Researcher: The target is a deazaflavin-dependent oxidoreductase of the nitroreductase family, from the Terrabacteria group: MPVIELTTIGRKSGQERAVLLTSPLQEGDTLVVVASRGGDDHHPAWYLNLVQNPQVGVVLKGQPKQQMTARVATSAERERMWPTVTATYKGYAGYQSKTDREIPLVLLEPIS

The starting design is a 93-residue minibinder: QLILSVNKLPKGVKSDDDVSTIEIEVETEDDVEKVLKFLKKKFPNVFVKVPSYDEDEGVYYIYLLVPKNEYKKVLKALKKKFPNFKIFPLDNK

Predicted complex (target, then binder):
Amino acid sequence: MPVIELTTIGRKSGQERAVLLTSPLQEGDTLVVVASRGGDDHHPAWYLNLVQNPQVGVVLKGQPKQQMTARVATSAERERMWPTVTATYKGYAGYQSKTDREIPLVLLEPIS
Amino acid sequence: QLILSVNKLPKGVKSDDDVSTIEIEVETEDDVEKVLKFLKKKFPNVFVKVPSYDEDEGVYYIYLLVPKNEYKKVLKALKKKFPNFKIFPLDNK
């Protein structure tokens, strides 16, 4: 699973906020990330930020920061992707079992 | 495989496939320093991204890149030393 630095815009402050994430699934140039927060009942702050402002910065190994558009996976997309996500790392199924919130999948899509 | 934008990997690690990530949330700068001091003493091979304060959330975020072979040991030690801090394993391959 590649590790990425995701930069979101703070939904209250408007300031850039960088986090380290892993991507358990890539479809073409789209990176899929999981808003698991270790199975916590609250969404991670970066998820709440990108829902409000979907323009995000992404840094991959040896590349400059690139702008991407974040989108929450639809129910159909999540149903399709979740088996691959949990097969890549079984811990995501464990995180889902710890909470009643449906852990979102987020697609980081290239700007075309 | 792509390596993170962080300019360094843990010592002896050459690929981001050989690291795992941990997020720590603390409320004060003093708690940040306690975490950094503990990691420097006990786990010198852990890379720590520069801690940052998030005023929207009212917390300091500390992100770790941990050699895969030390991941469980580091996570267990952090939870034992700092039982009241929020410590989130992101994943392990």

How does it sit?

Modeller: The binder's Asp54, Asp56 and Glu57 meet the target's basic stretch from Arg11 to Arg17. Binder Lys49, Tyr63 and Leu65 gather around target Leu20, while binder Ser5 hydrogen-bonds to target Glu5. The binder's last strand reaches target Arg37, Tyr89 and Tyr95. All structures and changes in binding here are computed, not measured.

Researcher: One variant changes binder leucine 2 to phenylalanine and aspartate 56 to histidine. Leu2 has no stable contact, while Asp56 hydrogen-bonds to the backbone of target Arg11, Lys12 and Ser13. Does it gain or lose affinity?

Modeller: It loses a great deal of predicted affinity, and no reliable pose emerges. Histidine probably cannot replace a carboxylate cupped by backbone amides, though Phe2 may contribute. The starting design remains our template, the best so far.

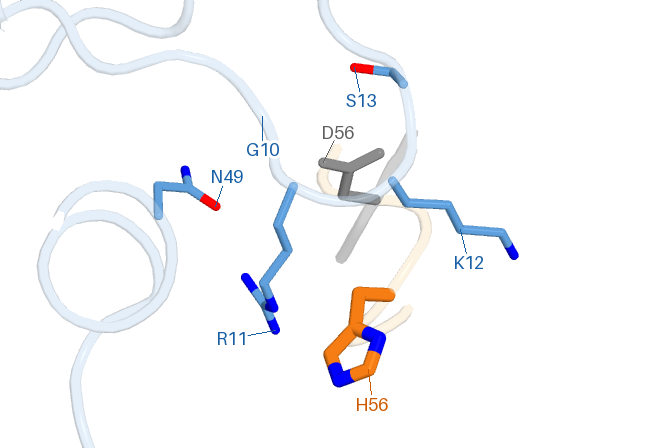
Aspartate 56 to histidine beside target Arg11, Lys12 and Ser13, with the old side chain gray, the new one orange and target residues blue. Throughout, dashed lines are the polar contacts of just the one model drawn; the text counts only contacts that most of the models share.

Researcher: What happens with leucine 90 to glutamine and asparagine 92 to tyrosine? Leu90 grazes target Leu20, Leu21, Tyr92 and Tyr95, and Asn92 grazes target Met1 and Tyr89.

Modeller: Predicted binding is roughly unchanged, so the template stays. Gln90 rests on target Leu21, and the new tyrosine's backbone hydrogen-bonds to target Tyr89, apparently adding little overall.

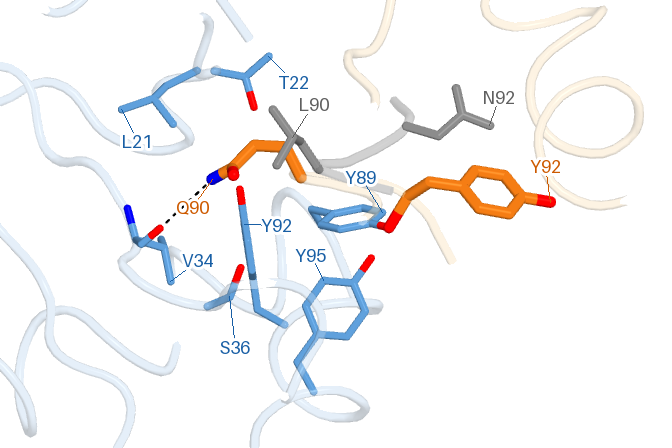
Leucine 90 to glutamine and asparagine 92 to tyrosine, near target Leu21 and Tyr89.

Researcher: Take that lightly touching asparagine 92 to proline alone. Gain, loss or neutral?

Modeller: A predicted gain, and Pro92 enters the template. It lies against target Tyr89, Gly91, Tyr92 and Tyr95, suggesting that this aromatic patch rewards a ring packed against it.

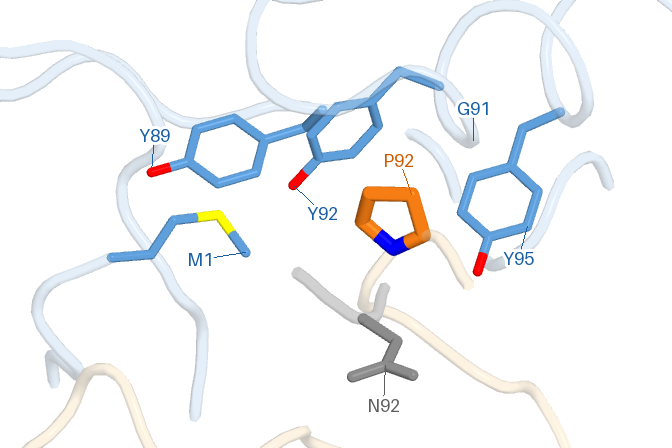
Asparagine 92 to proline near target Tyr89, Tyr92 and Tyr95, with the old binder overlaid on the new pose.

Researcher: Does affinity rise or fall with aspartate 91 to glutamate and lysine 93 to tyrosine? Asp91 hydrogen-bonds to target Thr22, and Lys93 brushes target Gly91.

Modeller: It is predicted to fall, so neither is kept. Glu91 retains the bond and reaches target Met1, but Tyr93 finds no lasting partner, and binder Pro92 leaves target Tyr92. The added bulk may unsettle the binder's tail.

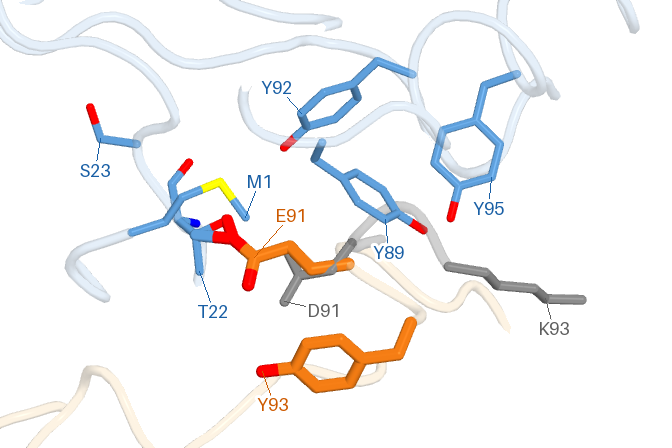
Aspartate 91 to glutamate and lysine 93 to tyrosine, near target Met1, Thr22 and Tyr92.

Researcher: What if we go with asparagine 7 to glutamine and lysine 49 to leucine? Asn7 has no consistent contact, and Lys49 leans on target Glu5 and Leu20.

Modeller: Modelled binding improves, and both join the template. Gln7 makes a backbone hydrogen bond with target Gly62 and touches Gln63 beside it. Leu49 sits on target Leu20, while binder Ser5 and Val6 gain hydrogen bonds to target Glu5. Leucine plausibly suits its nonpolar neighbour, but either replacement could be responsible.

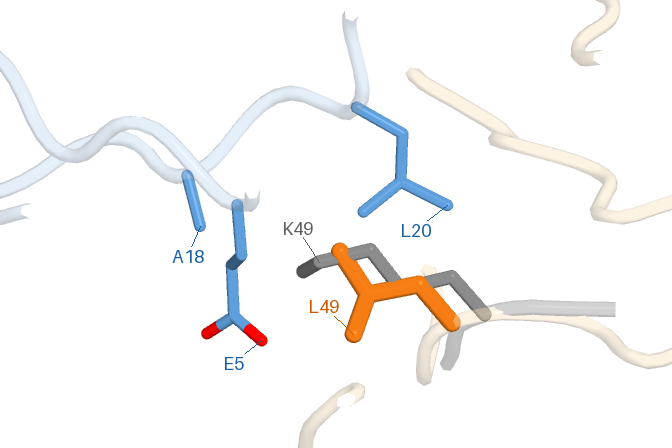
Lysine 49 to leucine, with target Glu5, Ala18 and Leu20.

Researcher: How would you label serine 5 to asparagine with lysine 93 to asparagine? Ser5 hydrogen-bonds to target Glu5, and Lys93's backbone to target Tyr89.

Modeller: A predicted loss, leaving the template unchanged. Asn93 keeps its backbone bond, but Asn5 hardly reaches target Glu5, and binder Gln7 loses its bond to target Gly62. Serine's short hydroxyl may fit better there.

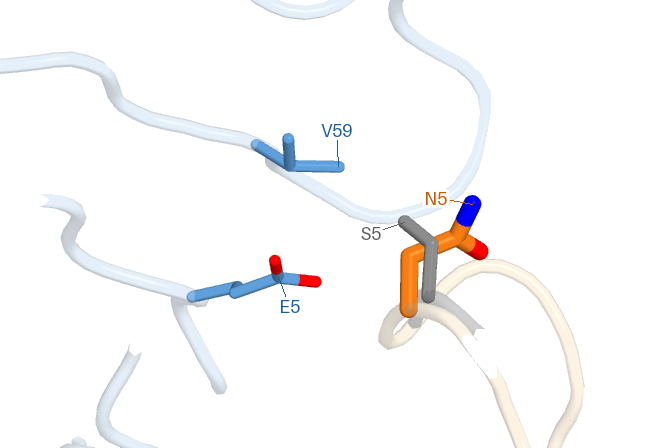
Serine 5 to asparagine, with target Glu5 and Val59.

Researcher: Pro92 now rests on target Tyr89. Does proline 92 to histidine gain or lose affinity?

Modeller: Neither, by prediction, so proline stays. His92 both contacts and hydrogen-bonds to that tyrosine, suggesting that another ring can serve.

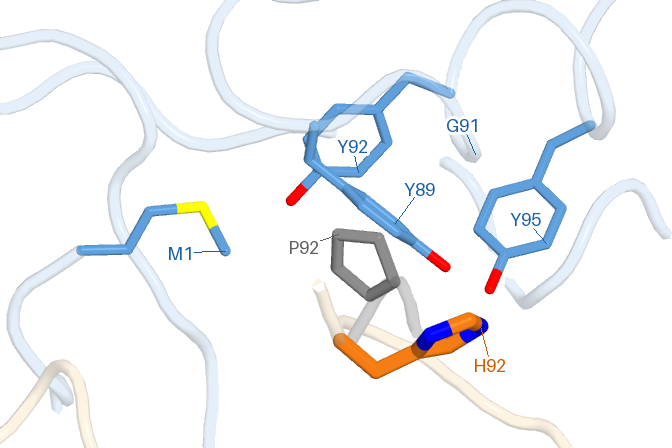
Proline 92 to histidine, near target Tyr89 and Tyr95.

Researcher: What happens with leucine 9 to isoleucine and leucine 90 to valine? Leu9 lies against target Lys61, while Leu90 skims target residues including Leu21 and Arg37.

Modeller: Predicted binding gets much weaker, and both are dropped. Ile9 still meets target Lys61 and Val90 meets target Leu21, but binder Ser5 and Gln7 lose their bonds to target Glu5 and Gly62. Branching close to the backbone may distort either segment.

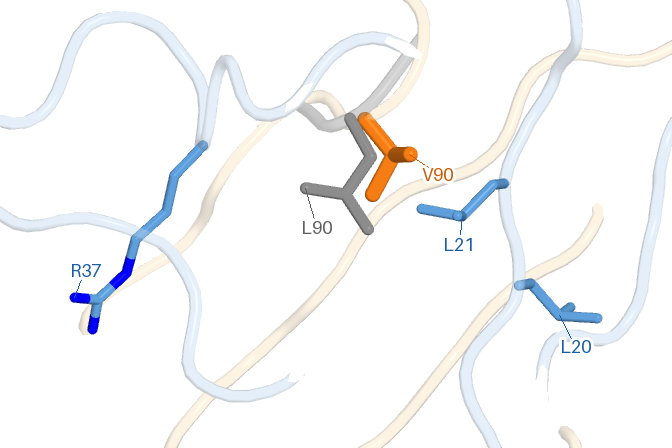
Leucine 90 to valine, with target Leu20, Leu21 and Arg37.

Researcher: Is lysine 93 to asparagine alone a gain, a loss or neutral? The lysine's backbone bonds to target Tyr89.

Modeller: Neutral in the prediction, so Lys93 stays. Asn93 only brushes that tyrosine. This points to the Ser5 replacement as the likely cause of the loss when the two were paired.

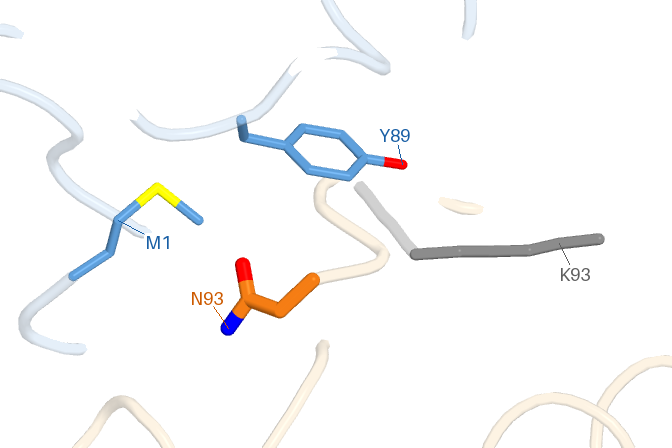
Lysine 93 to asparagine, with target Met1 and Tyr89.

Researcher: Do we gain or lose affinity with glutamate 55 to aspartate and leucine 65 to lysine? Glu55 grazes target Ser13 and Gln15, and Leu65 sits on target Val3.

Modeller: The computed loss is large, and the template stands. Asp55 forms a salt bridge with target Arg17, but Lys65 has no stable partner. The pose shifts, and binder residues 5 to 7 lose hydrogen bonds. A charge probably fits poorly at the nonpolar contact, although the pairing leaves that uncertain.

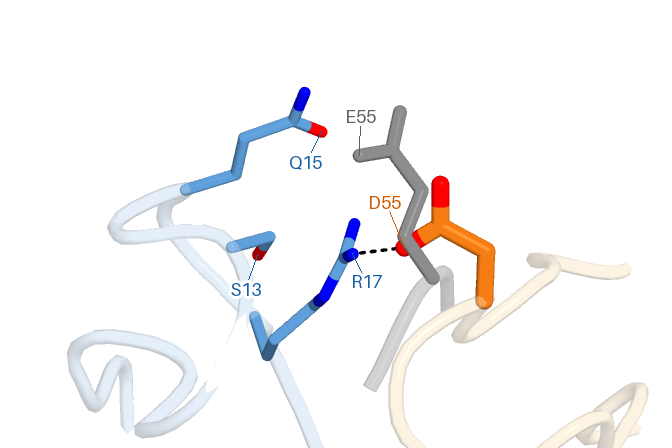
Glutamate 55 to aspartate, with target Ser13, Gln15 and Arg17.

Researcher: What about leucine 65 to phenylalanine and lysine 93 to leucine, where the old residues contact target Val3 and Tyr89 respectively?

Modeller: Binding is expected to weaken, so neither carries forward. Phe65 covers target Val3 and Leu20, Leu93 loses the backbone bond to target Tyr89, and binder Gln7 loses its bond to target Gly62. The larger ring might displace the neighbouring loop.

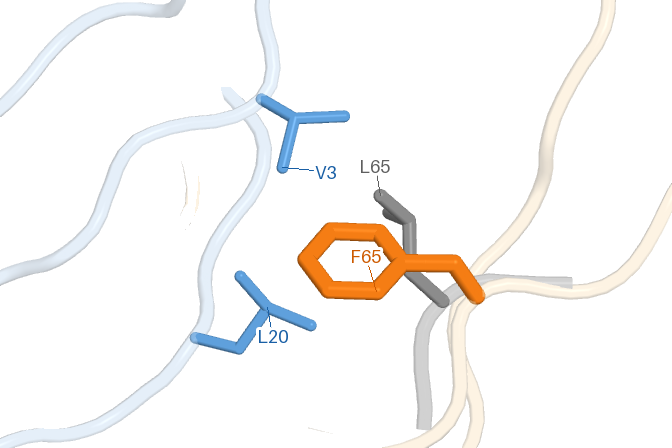
Leucine 65 to phenylalanine, with target Val3 and Leu20.

Researcher: How would you label valine 6 to isoleucine with threonine 21 to leucine? Val6 contacts target Glu5, Val59 and Leu60, while Thr21 just reaches target Leu20 and Thr22.

Modeller: Neutral for predicted binding, so the template holds. Ile6 extends to target Val3, Ile4, Leu20 and Lys61, and takes over binder Gln7's bond to target Gly62. The new leucine meets target Val3 and Leu20 through Thr22. These extra contacts don't explain the flat result.

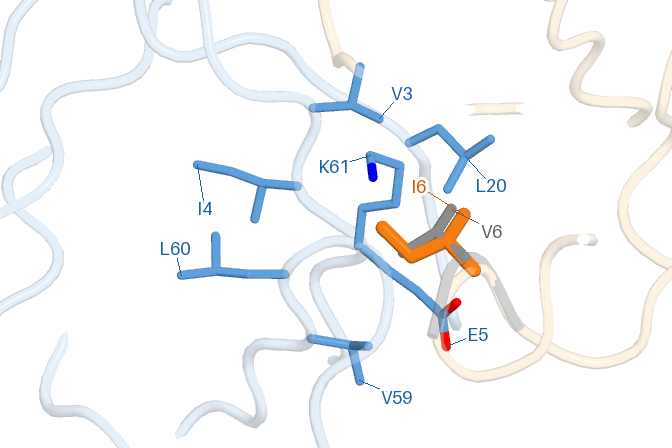
Valine 6 to isoleucine, near target Val3, Leu20 and Val59.

Researcher: Does affinity rise or fall if valine 6 to isoleucine comes with aspartate 91 to glycine? Val6 sits as before, and Asp91 rests on target Thr22.

Modeller: Predicted affinity rises, and both enter the template. Ile6 makes much the same contacts as in the previous variant, Gly91 scarcely touches the target, and binder Leu90 settles against target Arg37. Removing the aspartate may let the strand seat better, or binder Leu21 may previously have masked a benefit from Ile6.

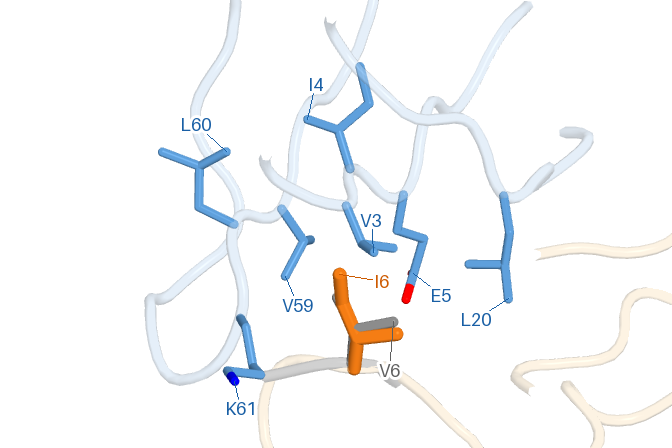
Valine 6 to isoleucine, near target Ile4, Glu5 and Leu60.

Researcher: What happens with glutamine 7 to glutamate and glutamate 57 to leucine? Gln7 touches target Gln63 and Pro64. Glu57 forms a salt bridge with target Arg11 and touches target Ala45.

Modeller: Modelled binding weakens sharply, so both are discarded. The packing contacts persist and Glu7 bonds to target Gly62, but the salt bridge disappears, as does a bond from binder Asp56 to target Ser13. Losing the charge pair is a plausible cause, though Glu7's new charge could also matter.

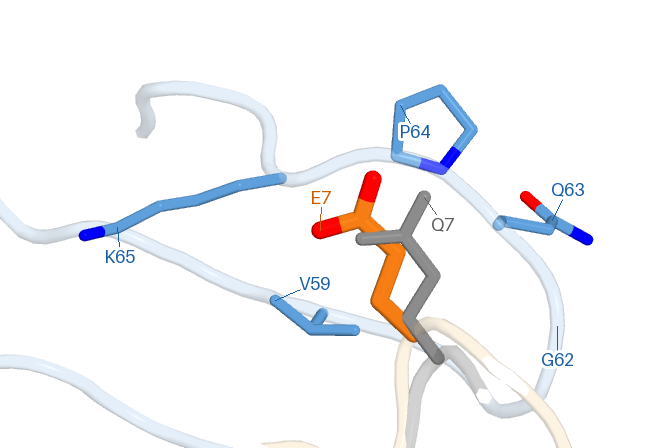
Glutamine 7 to glutamate, near target Gly62, Gln63 and Pro64.

Researcher: Gain, loss or neutral for leucine 4 to arginine with phenylalanine 88 to tyrosine? Leu4 brushes target Glu5, and Phe88 lies on target Arg37 and Asp40.

Modeller: Neutral as predicted, with no change of template. Arg4 forms no salt bridge, and Tyr88 keeps both partners, so either aromatic ring seems acceptable.

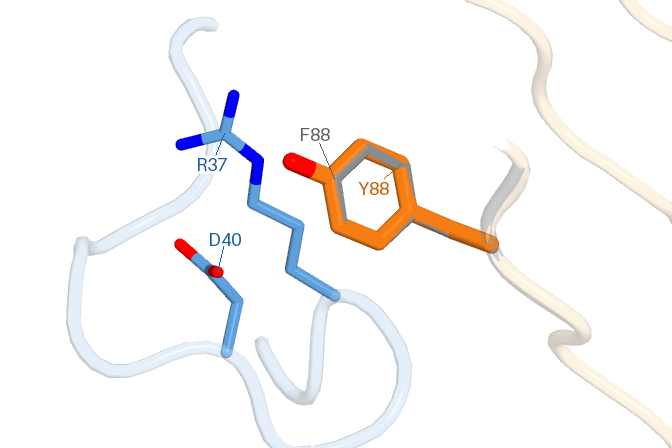
Phenylalanine 88 to tyrosine, with target Arg37 and Asp40.

Researcher: Does serine 15 to threonine with tyrosine 61 to glutamate gain or lose affinity? The old residues only graze target Lys61 and Ala45 respectively.

Modeller: It gains predicted affinity and becomes the template. Thr15 touches target Val3 and Lys61, pairing backbones with that valine, while binder Glu61 forms a salt bridge with target Arg17. Either new polar link could account for the gain.

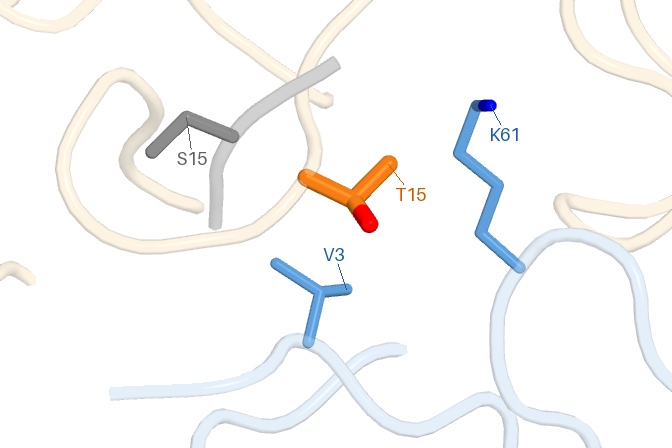
Serine 15 to threonine near target Val3 and Lys61, with the old binder overlaid on the new pose.

Researcher: What if we take tyrosine 63 to valine and proline 89 to isoleucine? Tyr63 covers target Val19 and Leu20, and Pro89's backbone hydrogen-bonds to target Tyr95.

Modeller: Binding is predicted to be far weaker, so the template stays. Val63 keeps only target Leu20, and Ile89 loses the hydrogen bond. Reduced nonpolar cover and a disturbed strand may both contribute.

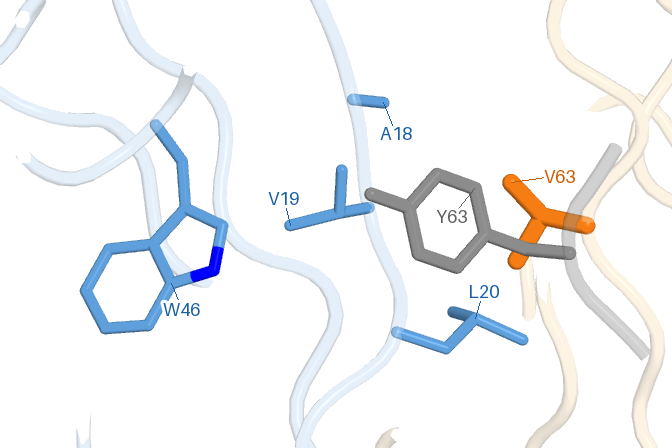
Tyrosine 63 to valine, near target Val19 and Leu20.

Researcher: How would you label leucine 9 to phenylalanine with phenylalanine 88 to valine? Leu9 now skims target Lys61, and Phe88 still rests on target Arg37 and Asp40.

Modeller: A large predicted loss, and neither is kept. Val88 loses both partners, probably because it is too short. Phe9 presses on target Lys61 while binder Thr15 loses its contacts, so crowding there is also possible.

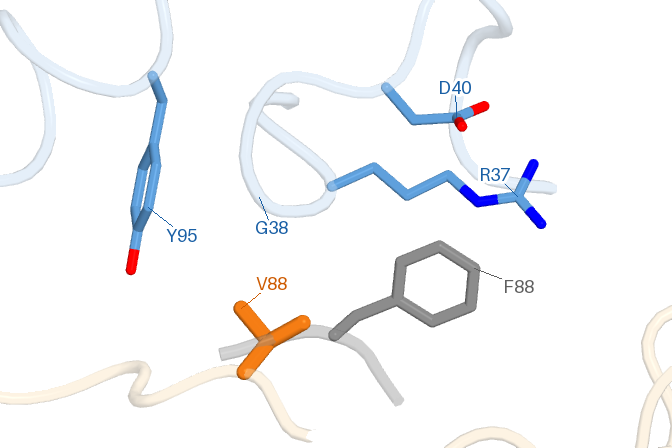
Phenylalanine 88 to valine, with target Arg37, Gly38, Asp40 and Tyr95.

Researcher: Which design comes out best overall?

Modeller: The template carrying Ile6, Gln7, Thr15, Leu49, Glu61, Gly91 and Pro92. Its predicted binding is far better than the starting design's, and its interface is confidently modelled: QLILSIQKLPKGVKTDDDVSTIEIEVETEDDVEKVLKFLKKKFPNVFVLVPSYDEDEGVYEIYLLVPKNEYKKVLKALKKKFPNFKIFPLGPK

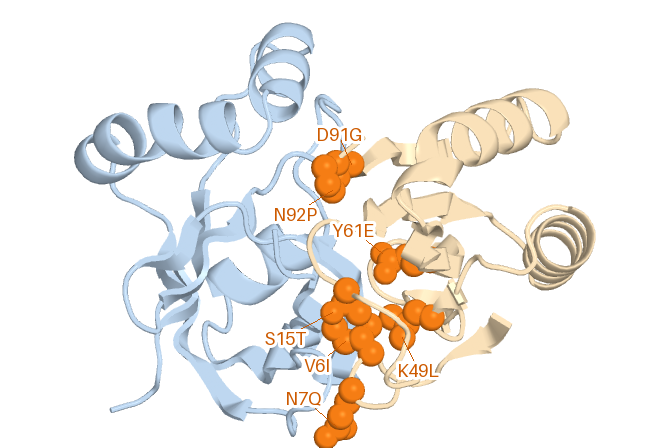
The final complex, with the target pale blue, the binder pale orange and side chains that differ from the start as orange spheres.

Researcher: What does this target want from a binder?

Modeller: The predictions favor acidic residues facing the target's basic stretch. Binder Asp56 bonds to the loop backbone, Glu57 pairs with target Arg11, and binder Asp54 and Glu61 pair with target Arg17. Over target Val3, Val19 and Leu20, they favor nonpolar cover from binder leucines 49 and 65 and an aromatic ring at 63.

Binder Ser5, Ile6, Gln7 and Thr15 hold the target's amino terminus and its loop around Gly62, with many of their hydrogen bonds involving backbone. At the binder's other end, the predictions favor an aromatic residue at 88, proline at 89, possibly a small residue at 91, and proline or histidine at 92 against target Tyr89.

They argue against removing the binder's acids at 56 and 57, shrinking 63 or 88 to valine, adding charge or bulk at 65, or lengthening Ser5. Most of those replacements came in pairs, so each warning is an inference.